# Minibinder edits against ribosomal RNA large subunit methyltransferase H

The target was ribosomal RNA large subunit methyltransferase H from unclassified Candidatus Peregrinibacteria.

Target sequence: MFKITLIVVGKIKKDYENLEKEFTKRIKSFADLQTIEIPEGKTNDKERNKVIEGERILTSLPNGDNAPIFITLDEHGQELNSIAFANLLNNEKNFGKGKILFVIGGPYGLSSSILNQAKMKLSLSKMTFTHQMARLFFLEQLYRAFTIIEKKTYHY

Starting binder: SKKYTPEEREKLRQELLKELEETLKELEEGGDKSNAVKNLRQILEALRADPNYFALFDDDGDPDKEMEIMLELVRFIKEDFRELQSQ

Co-folded model of the target and the binder:
């Protein structure tokens, strides 16, 4: 079964919990989705927090030759529309390792060490979102990509 | 799982149209040219053209639930954008 690992920093905003659960449930009908929640750094120094969070993310990454393709979500990354994102997933499912890892940073973004290790930086929207909305929007876009792969009408 | 009367469904549709129009206007006036804005614009146009737009989903989905989900998501997007603009 196609495997997706999603590493996120911090807890989701309470207001977003119901939609997150709904999209997560829908995605699980298409793929084995695992979410790893990394605690936010809790110092007064934003850059220190990014480093702490980066170290926690690195500890959670799989190692070895069979590790999934590692993709960071970043508003300044390569922009893919919904069709291009669906193609990325479908190619990895059918012609790749059958597993992808996505990382979404906390409020201050990802450390440079994490960004430099990613195979690609991905943007699903050039809109500037809080990290909470970016996480929720990613789940909706991931679900949409699967409906496109399955030729279902979850329209643009 | 709530069942909607036709009148309640039309009221929900009108509310979604209004929220999409307001949210898209704010995002576009803020200079957002992203694919996400384009996708929301396409949804608005499709919903204007066909009141039964969400009934086209093949997943044994509930069109009323799909409208509720989209309405809630669009409201969250608008709130997030306004919060960022006020900072």
């Amino acid at each position: 079964m196609f495997k997706i690992t999603l590493i996120v920093v911090g807890k989701i905003k309470k207001d977003y919990e119901n939609l997150e659960k709904e999209f997560t449930k829908r995605i699980k009908s298409f793929a084995d989705l695992q979410t790893i929640e990394i605690p936010e750094g809790k110092t007064n120094d934003k850059e220190r927090n990014k480093v702490i969070e980066g170290e926690r993310i690195l500890t959670s990454l799989p190692n070895g030759d069979n590790a999934p393709i590692f993709i960071t979500l970043d508003e300044h990354g390569q922009e893919l529309n919904s069709i291009a994102f669906a193609n990325l997933l479908n190619n990895e499912k059918n012609f790749g390792k059958g597993k992808i890892l996505f990382v979404i940073g906390g409020p201050y973004g990802l450390s440079s060490s994490i960004l430099n290790q990613a195979k690609m930086k991905l943007s699903l929207s050039k809109m500037t979102f809080t990290h909470q909305m970016a996480r929720l929007f990613f789940l909706e876009q991931l679900y949409r990509a699967f409906t496109i792969i399955e030729k279902k009408t979850y329209h643009y | 799982s709530k069942k909607y009367t036709p009148e309640e469904r039309e009221k929900l549709r009108q509310e979604l149209l209004k929220e999409l129009e307001e949210t898209l206007k704010e995002l576009e006036e803020g200079g957002d040219k992203s694919n996400a804005v384009k996708n929301l614009r396409q949804i608005l146009e499709a919903l204007r053209a066909d009141p039964n737009y969400f009934a086209l989903f093949d997943d044994d989905g509930d069109p009323d639930k799909e409208m509720e989900i989209m309405l809630e998501l669009v409201r969250f997007i608008k709130e997030d954008f306004r919060e960022l603009q006020s900072q």

Every structure and effect on binding below came from computation, not experiment.

## Mutant 1: S34→F

Introducing S34→F gave a large predicted decline in binding. The binder's loop serine had rested against target S125, and with phenylalanine the complex could not be modelled confidently. A bulky ring may not fit where the two loops meet.

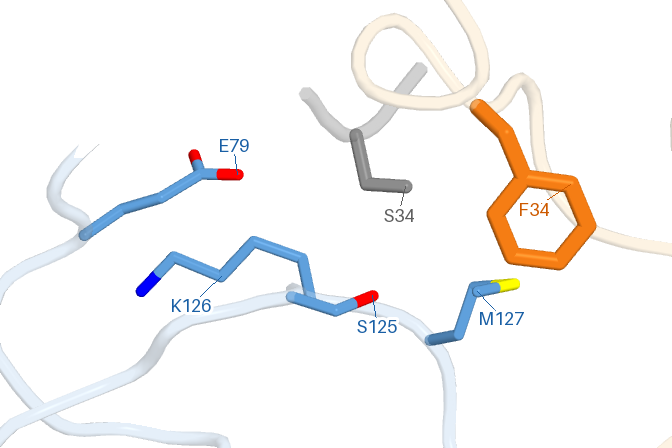
S34→F laid onto the earlier pose near target E79, S125, K126 and M127, with the old side chain gray, the new one orange and target residues blue. Throughout, dashed lines are the polar contacts of just the one model drawn; the description keeps to bonds found in a majority of the models.

## Mutant 2: D58→N/E66→D

D58→N/E66→D probably improved binding, as modelled. Binder position 66, in helix 4, kept its salt bridge to target R26 with a shorter side chain. Loop position 58 shed a negative charge but had no steady contact before or after. Elsewhere, binder D32 moved from target M127 to T128, and binder A36 reached target F129. Neither edit could be credited alone. This mutant became the running best.

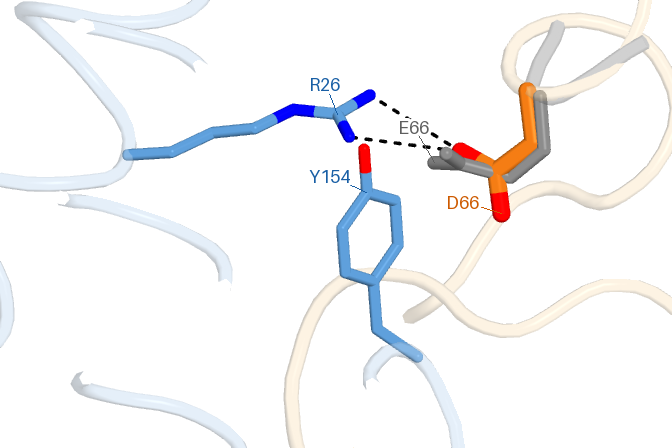
E66→D with target R26 and Y154.

## Mutant 3: L47→Y/I69→V/L84→Q

In simulations, L47→Y/I69→V/L84→Q bound far less favorably than the running best and had no reliable pose. Binder I69 had lain against target L19, E22 and F23, and binder L84 against target T128, F129 and T130. Binder L47, in helix 2, had made no consistent contact. Trimming I69 may have loosened the packing, but the edits could not be separated.

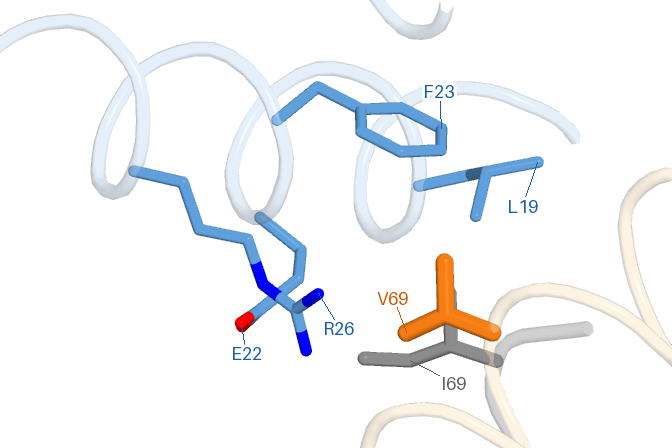
I69→V with target L19, E22, F23 and R26.

## Mutant 4: L73→F

L73→F brought a steep drop in predicted binding. The leucine, midway along binder helix 4, had fitted against target L19, L136 and E140. No convincing pose emerged with phenylalanine, perhaps because its rigid ring added bulk beside the target's acid without offering a hydrogen bond.

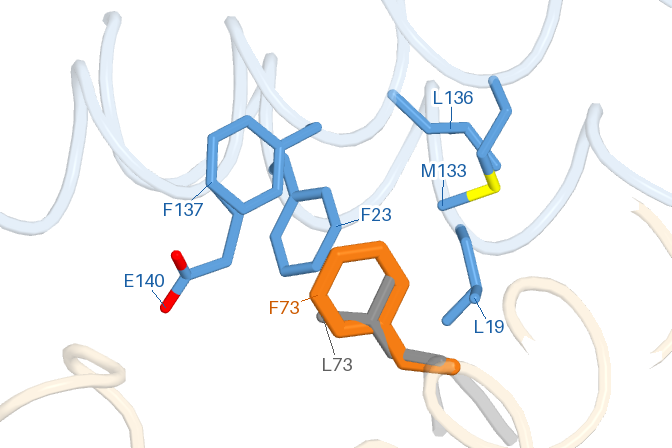
L73→F with target L19, F23, M133, L136, F137 and E140.

## Mutant 5: M70→Y/L73→Y/L84→Q

M70→Y/L73→Y/L84→Q likely strengthened binding in the model. Binder M70 had lacked a steady contact, whereas Y70 lay against target F23 and hydrogen-bonded to target E140. Binder Y73 also bonded to that glutamate and packed against target F23 and M133. Binder Q84 only grazed target T128 and T130, giving up the leucine's packing.

Tyrosine pairs a ring for nonpolar surfaces with a hydroxyl for an acid, which may explain the contrast with L73→F, although no edit was isolated. All three were carried into the new running best.

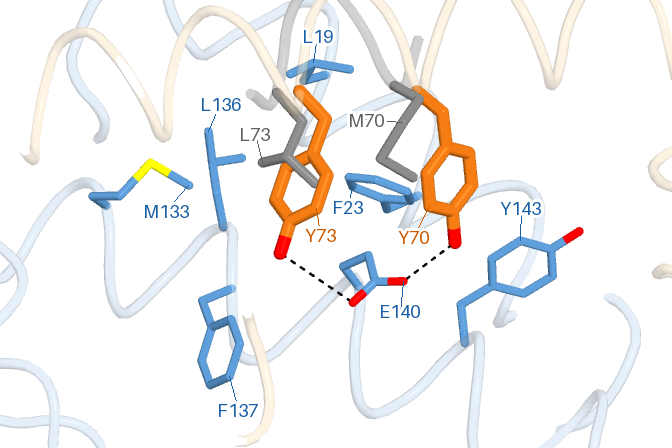
L73→Y and M70→Y with target L19, F23, M133, L136, F137, E140 and Y143.

## Mutant 6: F57→N/Y70→N

The simulated F57→N/Y70→N complex was much less favorable than the running best. Binder F57, in helix 3, had packed against target Y143 and T147, which asparagine merely brushed. Binder N70 lost the tyrosine's contacts with target F23 and E140, and the pose shifted. Small amides probably could not cover the surface that the rings had.

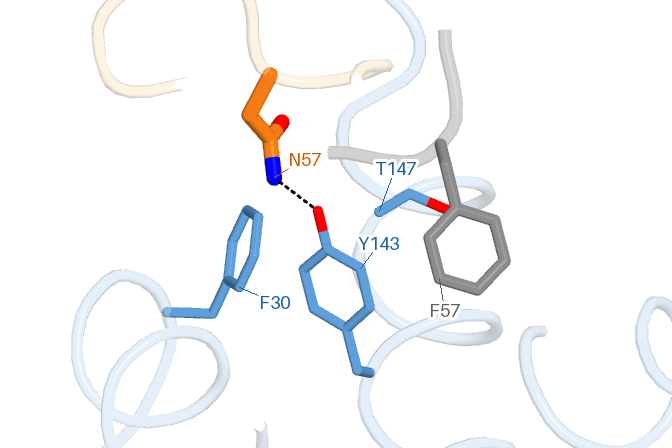
F57→N with target F30, Y143 and T147, the old binder laid onto the new pose.

## Mutant 7: Y53→F/Y70→M

With Y53→F/Y70→M, computed binding fell sharply and the pose became uncertain. Binder Y53 had only skimmed target R144, so the likelier cause was losing the hydrogen bond from binder Y70 to target E140. Methionine had been tolerated alongside binder L73, hinting that Y73 depended on its neighboring tyrosine, though Y53→F could also have mattered.

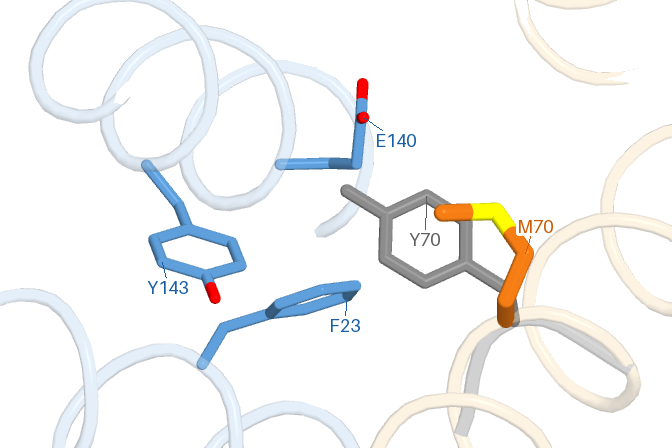
Y70→M laid onto the earlier pose near target F23, E140 and Y143.

## Mutant 8: F76→L

F76→L probably made little difference to predicted binding. In binder helix 4, leucine kept the contacts with target Y16 and L19 and lost the one with D15, while nearby contacts rearranged. A smaller hydrophobic side chain seemed sufficient, but the edit was not kept.

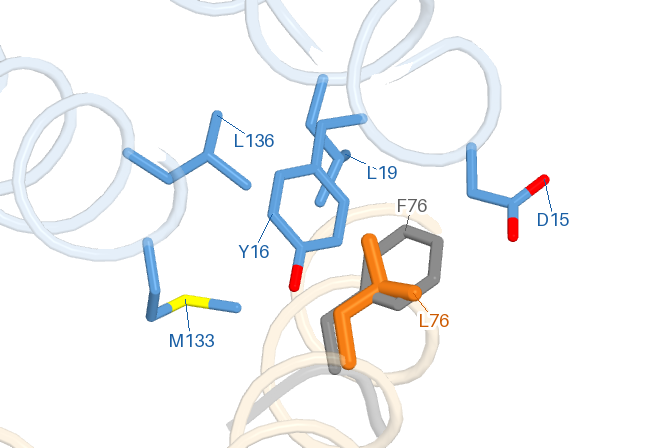
F76→L with target D15, Y16, L19, M133 and L136.

## Mutant 9: A36→M/Y73→R/F81→M

In simulations, A36→M/Y73→R/F81→M bound far worse than the running best, with no dependable pose. Binder A36 had sat against target F137, binder F81 against target M127, and binder Y73 against target F23, M133 and E140. Arginine could in principle pair with the glutamate, but its charge may have suited the nonpolar surroundings poorly. Crowding at binder position 36 was another possibility.

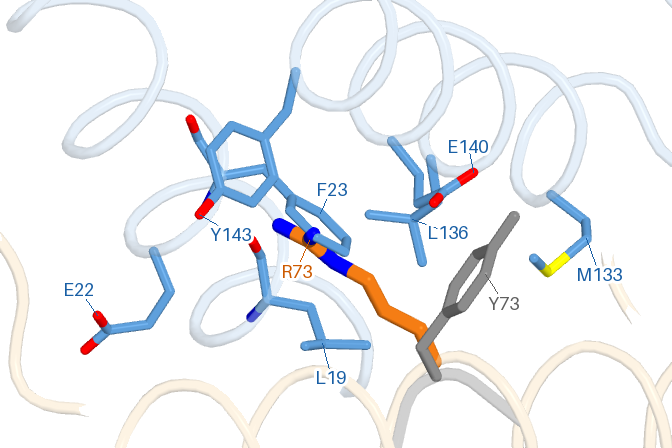
Y73→R laid onto the earlier pose near target L19, E22, F23, M133, L136, E140 and Y143.

## Mutant 10: N35→D/Q42→E

Introducing N35→D/Q42→E produced no real shift in predicted binding. Both edits lay in binder helix 2. D35 lost the asparagine's hydrogen bond to the backbone of target L80 and put a negative charge near target E79. Binder E42 turned a hydrogen bond with target R144 into a salt bridge and also bonded to target S82. Loss and gain may have cancelled, and neither edit was kept.

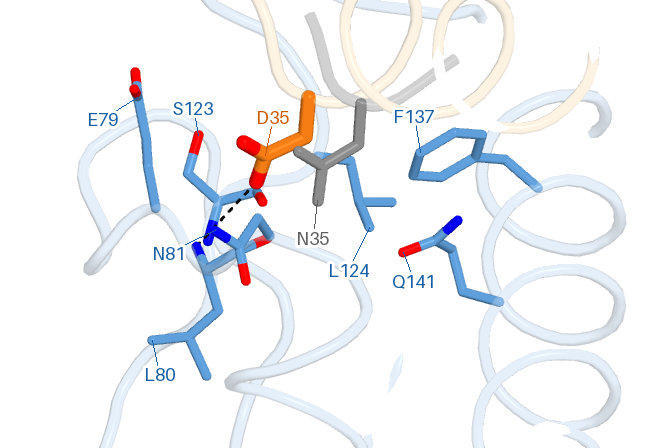
N35→D with target E79, L80, N81, S123, L124, F137 and Q141.

## Mutant 11: I69→E

I69→E was predicted to impair binding severely, and no trustworthy pose was found. It replaced the binder's hydrophobic contact with target L19 and F23 by an acid, next to the already acidic target E22. Burying a charge and bringing like charges together were both plausible costs.

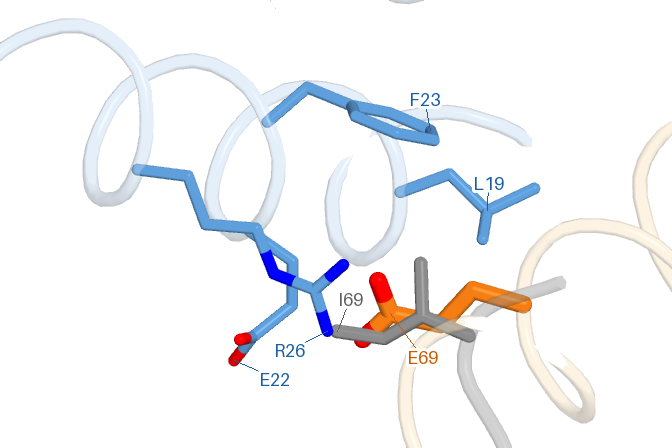
I69→E with target L19, E22, F23 and R26.

## Mutant 12: D32→L/Y70→R

The modelled D32→L/Y70→R mutant bound much less favorably than the running best. Binder loop position 32 still touched target M127. Binder R70, however, left target F23 and E140 and hydrogen-bonded to target Y154 instead. That departure seemed the likelier cause, and an opposite charge had not secured the glutamate.

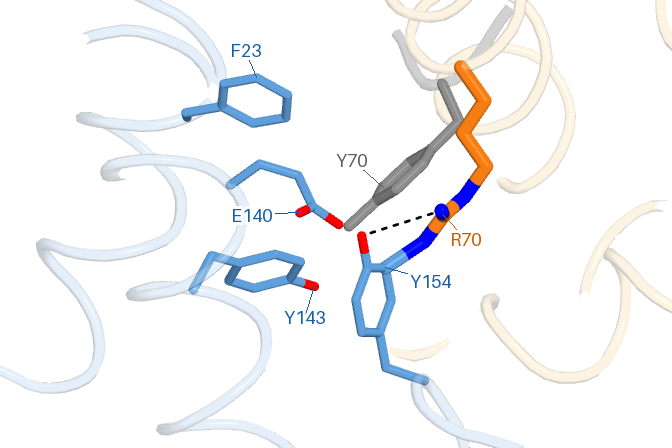
Y70→R with target F23, E140, Y143 and Y154.

## Mutant 13: D32→M/D80→N

D32→M/D80→N left computed binding about where it was. Binder M32 kept the contact with target M127. Binder N80, late in helix 4, stayed against target M133 but lost the hydrogen bond to target T130. That bond was apparently dispensable, or offset by other changes such as a new one from binder E72 to target N18. The running best stood.

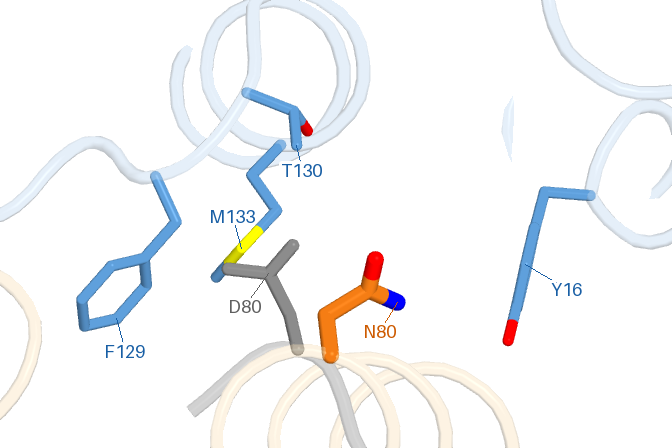
D80→N with target Y16, F129, T130 and M133.

## Mutant 14: F76→D

F76→D probably weakened binding greatly, and the model gave no confident placement. Binder F76 had covered target D15, Y16 and L19. Unlike leucine, aspartate offered little nonpolar surface and would have set one acid beside another, which could explain their different outcomes.

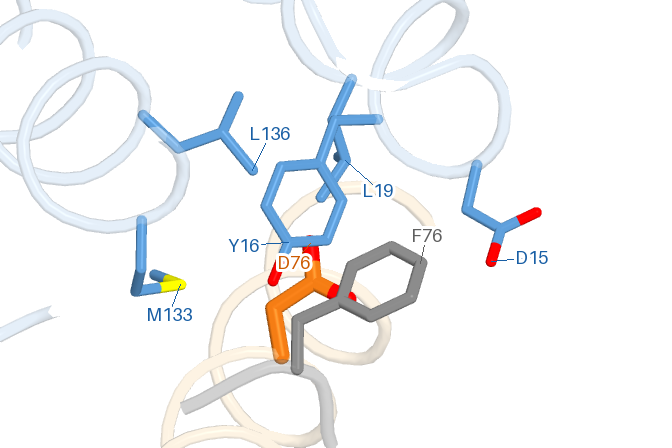
F76→D laid onto the earlier pose near target D15, Y16, L19, M133 and L136.

## Mutant 15: D59→P

In simulations, D59→P bound far more favorably than the running best. The binder's loop aspartate had sat near the like charge of target E150, while proline made no steady contact. Elsewhere, binder I43 and F57 gained packing against target R144, and binder S34 against target K126. Relief of repulsion was a likely reason, and proline may also have stiffened the loop. This mutant became the running best.

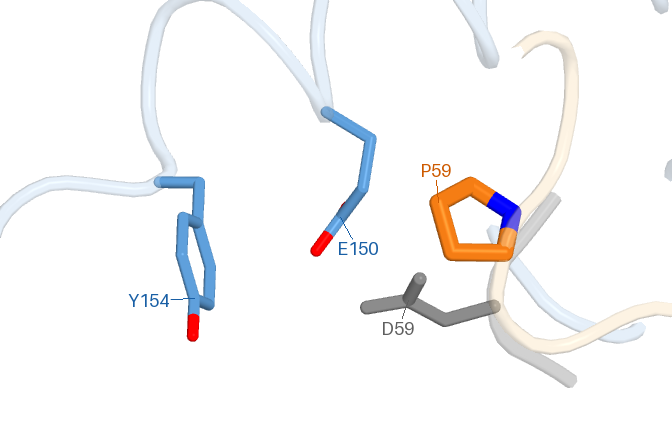
D59→P with target E150 and Y154.

## Mutant 16: D66→E

Introducing D66→E caused a large decline in predicted binding. Glutamate kept the salt bridge to target R26 but lost the aspartate's hydrogen bond and packing with target Y143. The pose shifted, and the distant binder residues D32, S34 and N35 lost contacts. Side-chain length evidently mattered here, suggesting that E66→D had contributed in mutant 2.

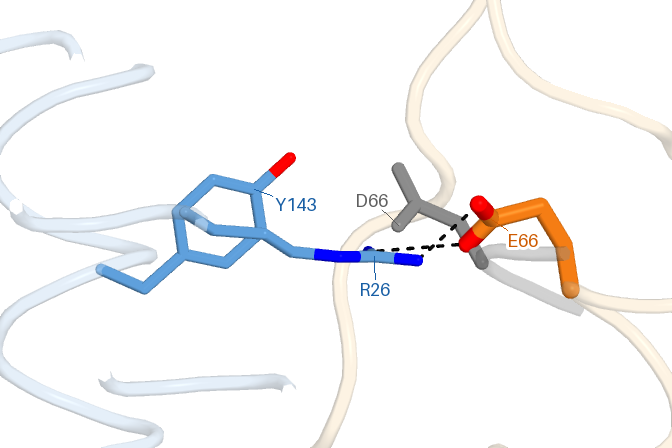
D66→E with target R26 and Y143.

## The final design

Mutant 15 was the overall best, carrying D58→N/D59→P/E66→D/M70→Y/L73→Y/L84→Q. Its interface was modelled confidently, and its predicted binding was far better than the start's.

Final binder: SKKYTPEEREKLRQELLKELEETLKELEEGGDKSNAVKNLRQILEALRADPNYFALFNPDGDPDKDMEIYLEYVRFIKEDFREQQSQ

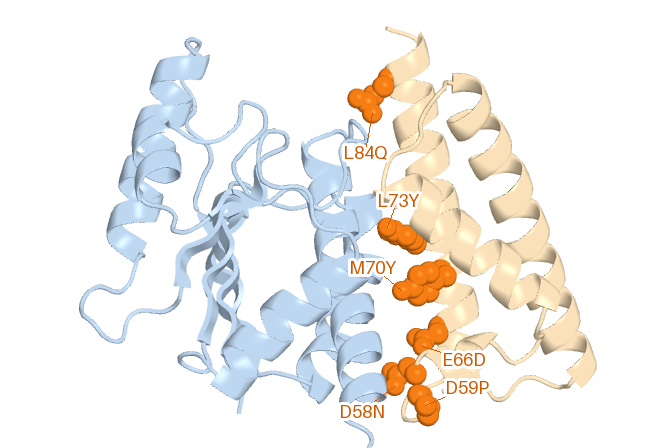
The whole final complex, with the target pale blue, the binder pale orange and side chains that differ from the start as orange spheres.

## What this target wants from a binder

The predictions favored an interface carried by binder helix 4. Tyrosines at binder positions 70 and 73 together covered target F23 and hydrogen-bonded to target E140. Hydrophobic side chains at binder positions 69 and 76 lay against target L19, with isoleucine preferred at 69 and either phenylalanine or leucine at 76. Aspartate at binder position 66 reached both target R26 and Y143.

Around this core, the favored design placed binder F57 and N58 against target Y143 and T147, proline at position 59, and a small serine at position 34 beside target S125. Binder positions 32 and 80 appeared more forgiving.

The predictions argued against acids at binder positions 59, 69 and 76, each near a target acid. They also disfavored a bulky ring at binder position 34, phenylalanine alone at 73 and the longer glutamate at 66. Every mutant that replaced binder Y70 or Y73 was predicted to bind far worse, though each carried other edits too.